The target is a heavy metal transport/detoxification protein from Clostridium.

Target sequence: MKKKLTIDGMSCMHCVNRVYHALMNISEVTSVDIDLKTQIAFLESNKTIDDDIIKSAISNVGYKVTEIEKIYV

Starting minibinder sequence: MKLIDEERFPAKSLEEVRRRFEDFSRLFKRNGYRLLVDFSIIDPEYTMYSASFKLKNSNRYIFLFGIFDKEGNGEVVIDYLVR

Computed backbone of the complex, before any changes:
Amino acid sequence: MKKKLTIDGMSCMHCVNRVYHALMNISEVTSVDIDLKTQIAFLESNKTIDDDIIKSAISNVGYKVTEIEKIYV
Amino acid sequence: MKLIDEERFPAKSLEEVRRRFEDFSRLFKRNGYRLLVDFSIIDPEYTMYSASFKLKNSNRYIFLFGIFDKEGNGEVVIDYLVR
């Protein structure tokens, strides 16, 4: 499963670092790739992850997911 | 997990960032933290180091971050978190 996350408030590399580790700490997540310029993160996982789990992980480190989009091949 | 505290340490060179990052990483490991993830990025605009740790038998985490940019600005940051 792959998802595209738009994340509000991610304005610096330290911000990217927090988001990266928060998402990688979700047990089903296998890969996180973040583009600071666009404030977009790509998340890959072994299993479908509830969007609310993703939103909560990000909000708990001080940022907000504004959009989640499932990526098809 | 929730961010509960943060410490920032300015650094004036890449060597200082690397040394402090490594010193903190060793300190955390000696104090019962297990390394979960680490990596580094070398980019034309900056070099960064990143790691996360979990305290054994606890809900406490640390995110360790170091960066030095092309303008000569650097820092090491410790984020303290609980799940």
């Amino acid at each position: 499963m792959k998802k595209k996350l738009t994340i509000d408030g991610m304005s610096c590399m330290h911000c990217v670092n927090r988001v990266y580790h928060a998402l990688m700490n979700i047990s089903e997540v296998t890969s996180v790739d973040i583009d600071l310029k666009t404030q977009i993160a790509f998340l890959e996982s072994n299993k479908t992850i509830d969007d609310d789990i993703i939103k909560s992980a990000i909000s708990n480190v001080g940022y907000k997911v504004t959009e989640i989009e499932k990526i098809y091949v | 997990m929730k961010l509960i505290d943060e410490e920032r340490f300015p650094a004036k060179s890449l060597e200082e960032v690397r040394r402090r990052f490594e010193d903190f990483s060793r300190l955390f490991k000696r104090n019962g933290y297990r390394l979960l993830v680490d990596f580094s990025i070398i980019d034309p605009e900056y070099t960064m180091y990143s790691a996360s740790f979990k305290l054994k038998n606890s809900n406490r985490y640390i995110f360790l971050f170091g960066i030095f940019d092309k303008e000569g600005n650097g820092e090491v940051v410790i984020d303290y978190l609980v799940r």

All structures and binding outcomes here are computed predictions, not measurements.

The first mutant, F63H, alters strand 4 of the binder, where F63 rests against the target's helical residues R18, H21 and A22. Its predicted affinity, set against the starting sequence, comes out far behind. The model finds no reliable bound arrangement, which suggests that a polar ring is a poor substitute for a nonpolar one here. The start remains the parent sequence, the best design so far and the basis for the next mutant.

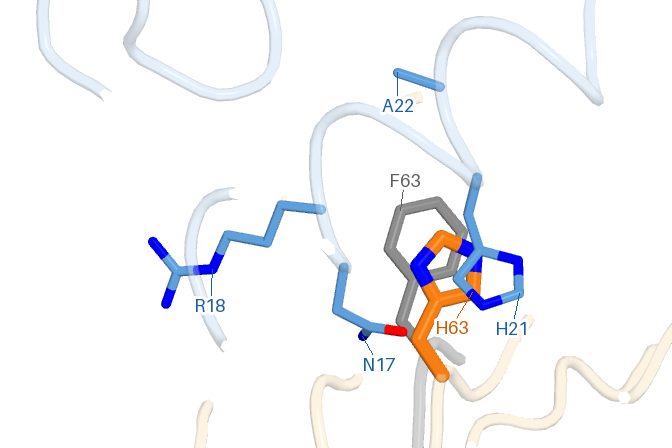
F63H beside target N17, R18, H21 and A22, with the old side chain gray, the new one orange and target residues blue. Throughout, dashed lines are the polar contacts of just the one model drawn; a bond that most other predictions lack is treated as absent in the text.

F63L replaces the same ring, which touches target R18, H21 and A22, with leucine. Here the mutation sharply lowers predicted binding. The binder again has no convincing placement, and since leucine is also nonpolar, hydrophobicity alone is apparently not enough at this position.

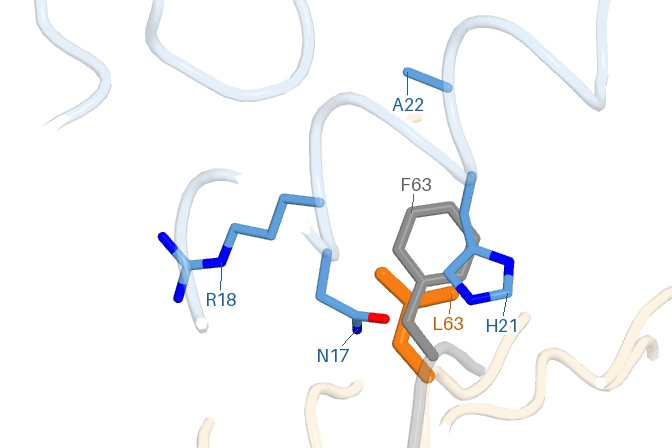
F63L beside target N17, R18, H21 and A22.

E22R reverses a charge on binder helix 1, where E22 makes no lasting contact with the target. This mutant is expected to show binding on par with the parent sequence, and is not kept. The arginine does not engage the target either, which probably explains the indifference.

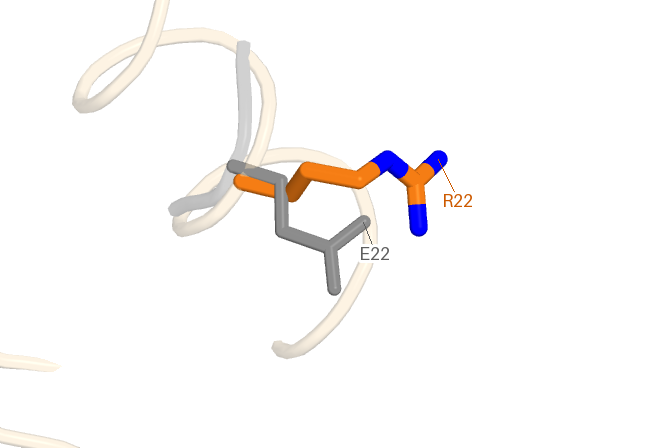
E22R, with no target residue near enough to be drawn.

L3Q changes a strand 1 residue whose backbone hydrogen-bonds to the backbone of target N60. Against the target, the L3Q form is predicted to perform about as well as the parent sequence. Q3 hydrogen-bonds to target R18 instead, so one interaction may offset the other. L3 stays.

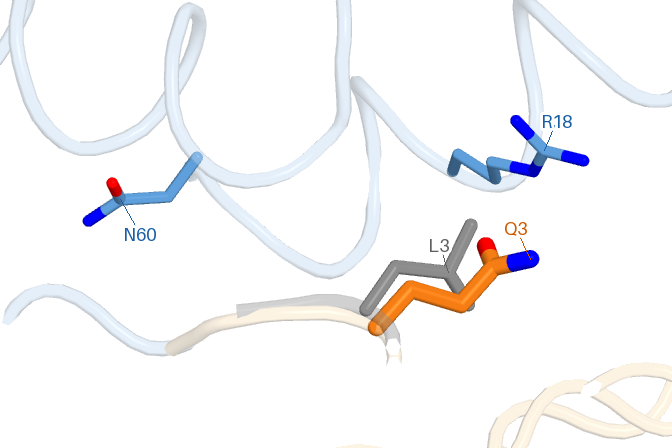
L3Q beside target R18 and N60.

F63Q puts an amide in place of the ring that lies on target R18, H21 and A22. The modelled affinity of this mutant comes out far behind that of the parent sequence. No dependable complex emerges. As with histidine, a polar group probably suits this packing site poorly.

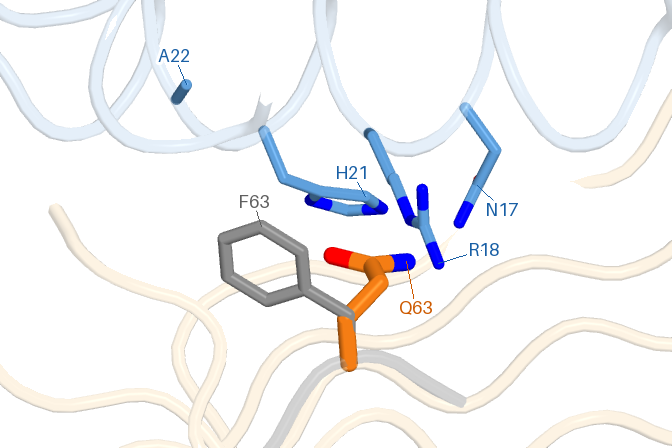
F63Q laid onto the parent's pose, beside target N17, R18, H21 and A22.

R83H alters the binder's C-terminal residue, which hydrogen-bonds to target N25, including its backbone. Here the mutation keeps predicted binding about steady, and it is not adopted. H83 holds no persistent contact, so those bonds seem to add little, as is common where water competes for exposed polar groups.

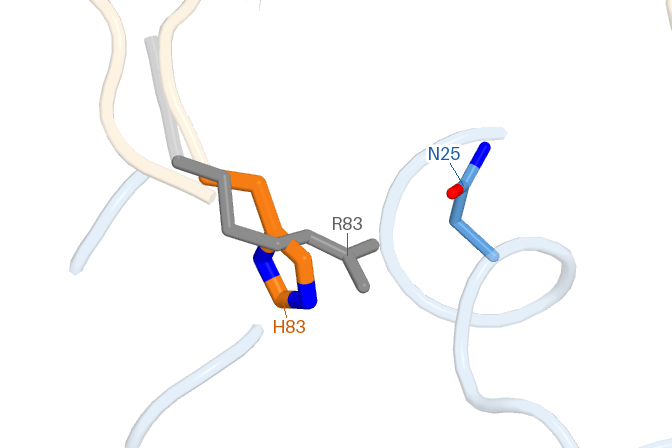
R83H beside target N25.

F65I removes a strand 4 ring that lies across target M13, H14 and N17. The mutant is expected to bind more weakly than the parent sequence. Its position on the target is uncertain, but the smaller isoleucine plausibly cannot cover the surface that phenylalanine spans.

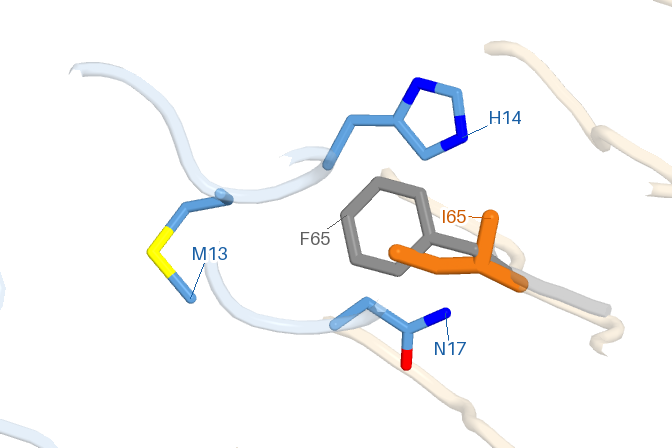
F65I beside target M13, H14 and N17.

D79S changes a strand 5 aspartate that hydrogen-bonds to target H14 and lies against target R18, forming a salt bridge with it. In the model, the D79S form performs worse than the parent sequence. No clear binding mode is found. Serine is short and neutral, so loss of the charge pair is a likely cause.

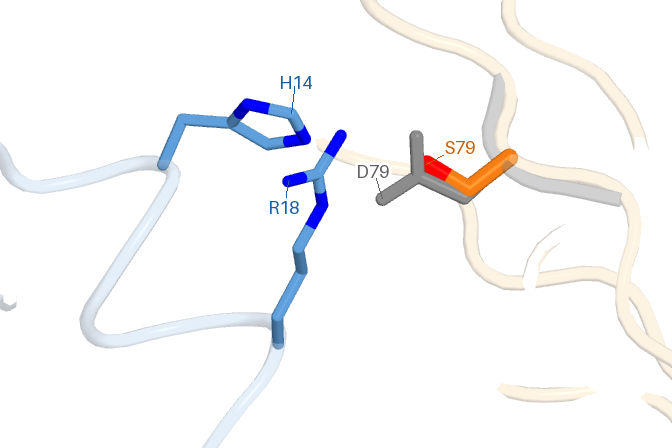
D79S laid onto the parent's pose, beside target H14 and R18.

S40V falls on strand 2, where S40 has no stable contact with the target. The predicted affinity of this mutant, set against the parent sequence, comes out ahead. V40 makes no stable contact either, but binder M48 now packs against target M13. Valine favors β-strands, so it may help indirectly by steadying the sheet. S40V joins the parent sequence.

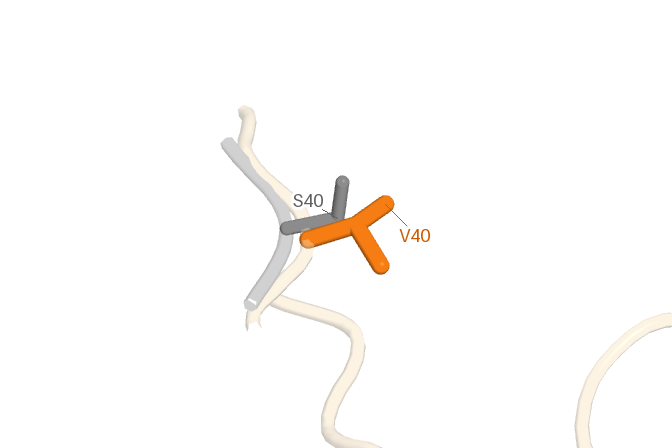
S40V, with no target residue near enough to be drawn.

D79I puts a nonpolar side chain in place of the aspartate that pairs with target H14 and R18. Here the mutation lowers computed binding, and D79 stays. The model cannot place this binder with confidence. Isoleucine suits a strand but, like serine, lacks a carboxylate, which points again to the value of the negative charge.

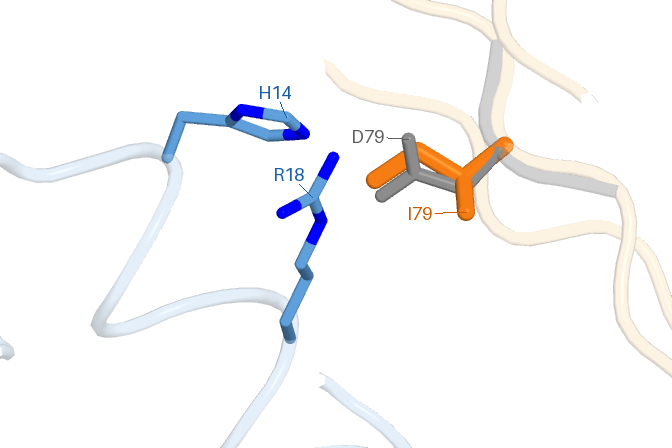
D79I laid onto the parent's pose, beside target H14 and R18.

L81Y enlarges a strand 5 leucine that only grazes target V61. The mutant is expected to show much weaker binding than the parent sequence. It yields no trustworthy complex, perhaps because there is too little room for a rigid ring. A light contact need not mean that there is space to fill.

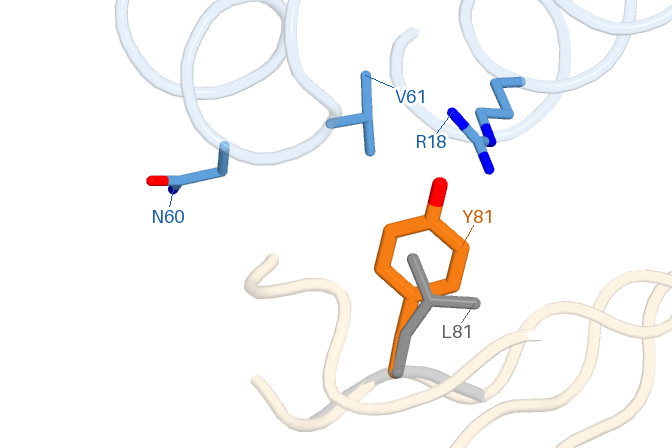
L81Y laid onto the parent's pose, beside target R18, N60 and V61.

S50L replaces a strand 3 serine that hydrogen-bonds to target N17 and H21. Against the target, the S50L form is predicted to perform far worse than the parent sequence. No well-defined bound structure results. Leucine's side chain cannot form these bonds, and its bulk probably crowds a spot where the two proteins come close.

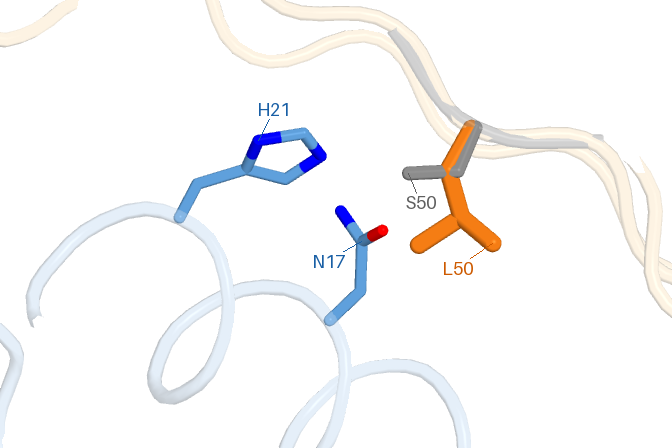
S50L laid onto the parent's pose, beside target N17 and H21.

V37I adds one carbon to a strand 2 residue that touches target H21. The computed affinity of this mutant comes out ahead of the parent sequence's. I37 keeps that contact and also reaches target M24, probably burying more nonpolar surface while preserving the β-branched shape that strands favor. V37I is carried forward with S40V.

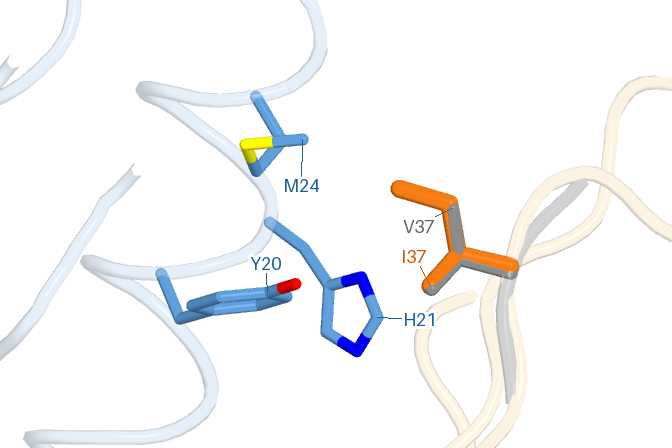
V37I beside target Y20, H21 and M24.

L81F puts phenylalanine in place of the leucine that brushes target V61. Here the mutation greatly lowers predicted binding. F81 does press against V61, and binder M1 gains a backbone hydrogen bond to target N60. However, binder L3 loses its backbone bond to N60, while binder F63 and D79 lose their packing against target A22 and R18, respectively. Taken with L81Y, this suggests that a ring here disturbs the fit of the surrounding interface.

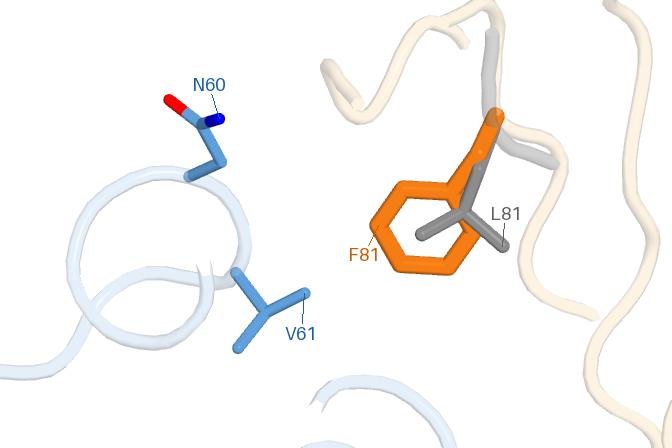
L81F beside target N60 and V61.

F63I substitutes isoleucine for the ring that meets target R18, H21 and A22. The mutant is expected to bind more strongly than the parent sequence. I63 itself touches only target H21, but contacts are gained elsewhere: binder M1 with target H21, binder I37 with target Y20, and binder Y61 with target N25. A compact, β-branched side chain may let the sheet settle more snugly on the helix. Leucine lacks that branching, although it was tried before S40V and V37I, so the comparison is imperfect. F63I enters the parent sequence.

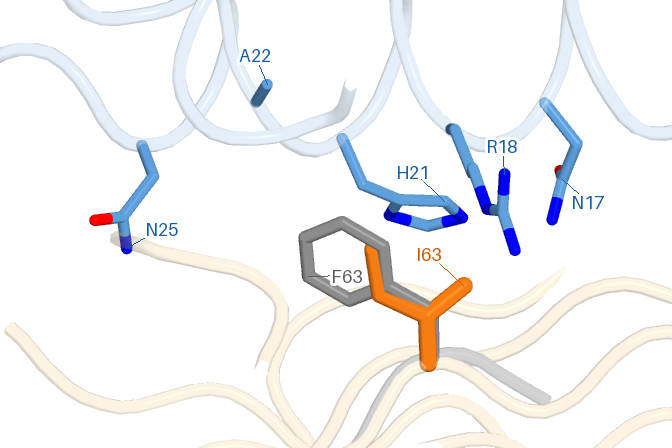
F63I beside target N17, R18, H21, A22 and N25.

S50L, now made in this updated parent sequence, again removes the hydroxyl that bonds to target N17 and H21. In the prediction, this form performs far worse than the parent sequence. Once more the binding mode is unresolved, so the preference for a small polar residue appears to survive the changes at binder positions 37 and 63.

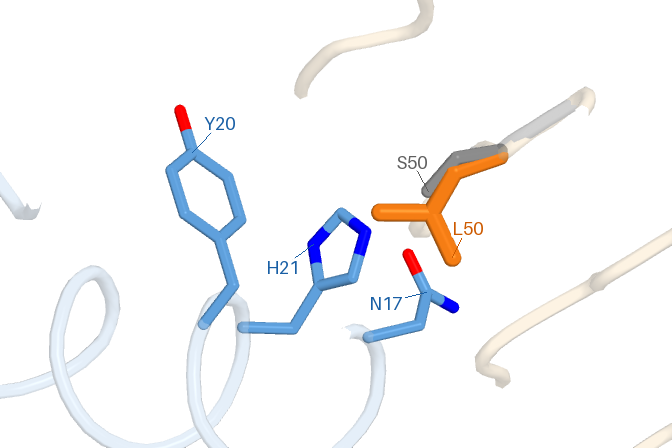
S50L laid onto the parent's pose, beside target N17, Y20 and H21.

I63M exchanges the isoleucine resting on target H21 for a longer, unbranched side chain. The predicted affinity of this mutant, set against the parent sequence, comes out far behind. The model settles on no reliable complex. Methionine, like leucine, is nonpolar without being β-branched, which supports the idea that shape matters here as well as polarity.

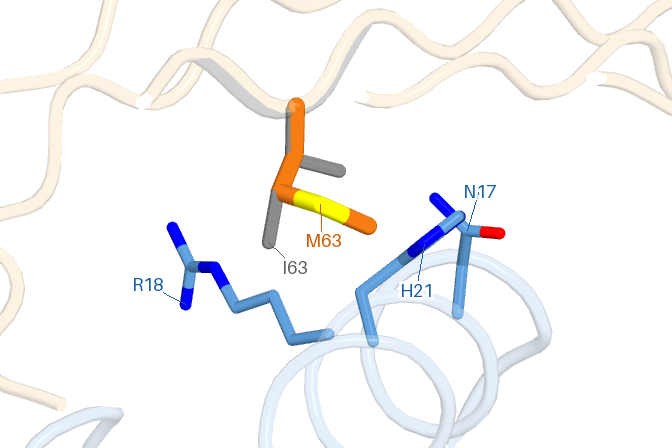
I63M laid onto the parent's pose, beside target N17, R18 and H21.

E6D shortens a strand 1 side chain that forms a salt bridge with target R18. Here the mutation raises predicted binding, and it is kept. D6 makes the same salt bridge, so the contacts do not explain the gain. One possibility is that the shorter side chain gives up less freedom of motion on pairing.

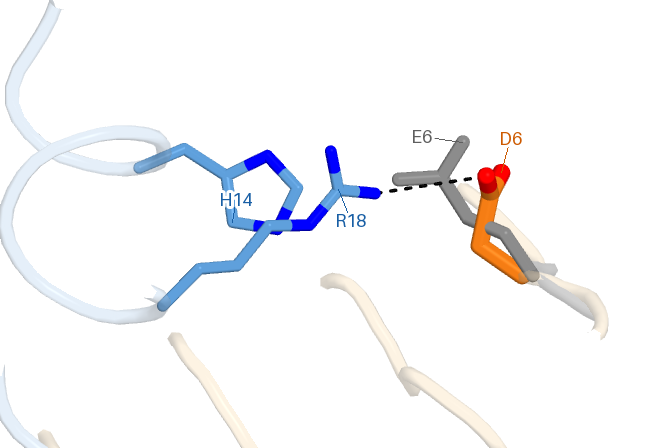
E6D beside target H14 and R18.

The best design overall is E6D+V37I+S40V+F63I. Its interface is modelled with confidence, and its predicted binding is far better than that of the start.

Final sequence: MKLIDDERFPAKSLEEVRRRFEDFSRLFKRNGYRLLIDFVIIDPEYTMYSASFKLKNSNRYIILFGIFDKEGNGEVVIDYLVR

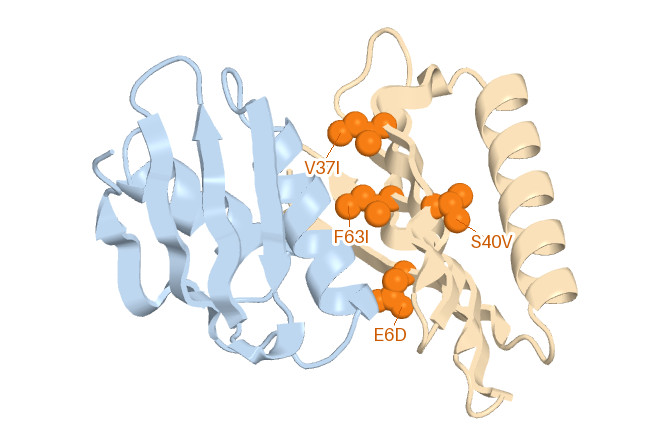
The final complex, with the target pale blue, the binder pale orange and the side chains of E6D+V37I+S40V+F63I as orange spheres.

The predictions favor a binder that lays a β-sheet across the target's helical surface from M13 to N25. Around target H21, they favor β-branched nonpolar side chains, I37 and I63, with I37 also reaching target Y20 and M24, alongside the small hydrogen-bonding S50. Toward target M13 and H14, they prefer the broad ring of F65 to isoleucine. Target R18 is best met by negative charge, with aspartate at binder positions 6 and 79. Valine at binder position 40 is favored without any steady contact of its own. Binder Y46, M48 and I67 also cover target M13, and binder S52 bonds to target H21, but no mutant tests these positions.

The predictions disfavor aromatic rings at binder position 81, leucine at 50, loss of the carboxylate at 79, and histidine, glutamine, leucine or methionine at 63. The mutations tried at 3, 22 and 83 make little difference. At this interface, modelled binding benefits from adjusting the size and shape of a side chain while keeping its nonpolar or acidic character.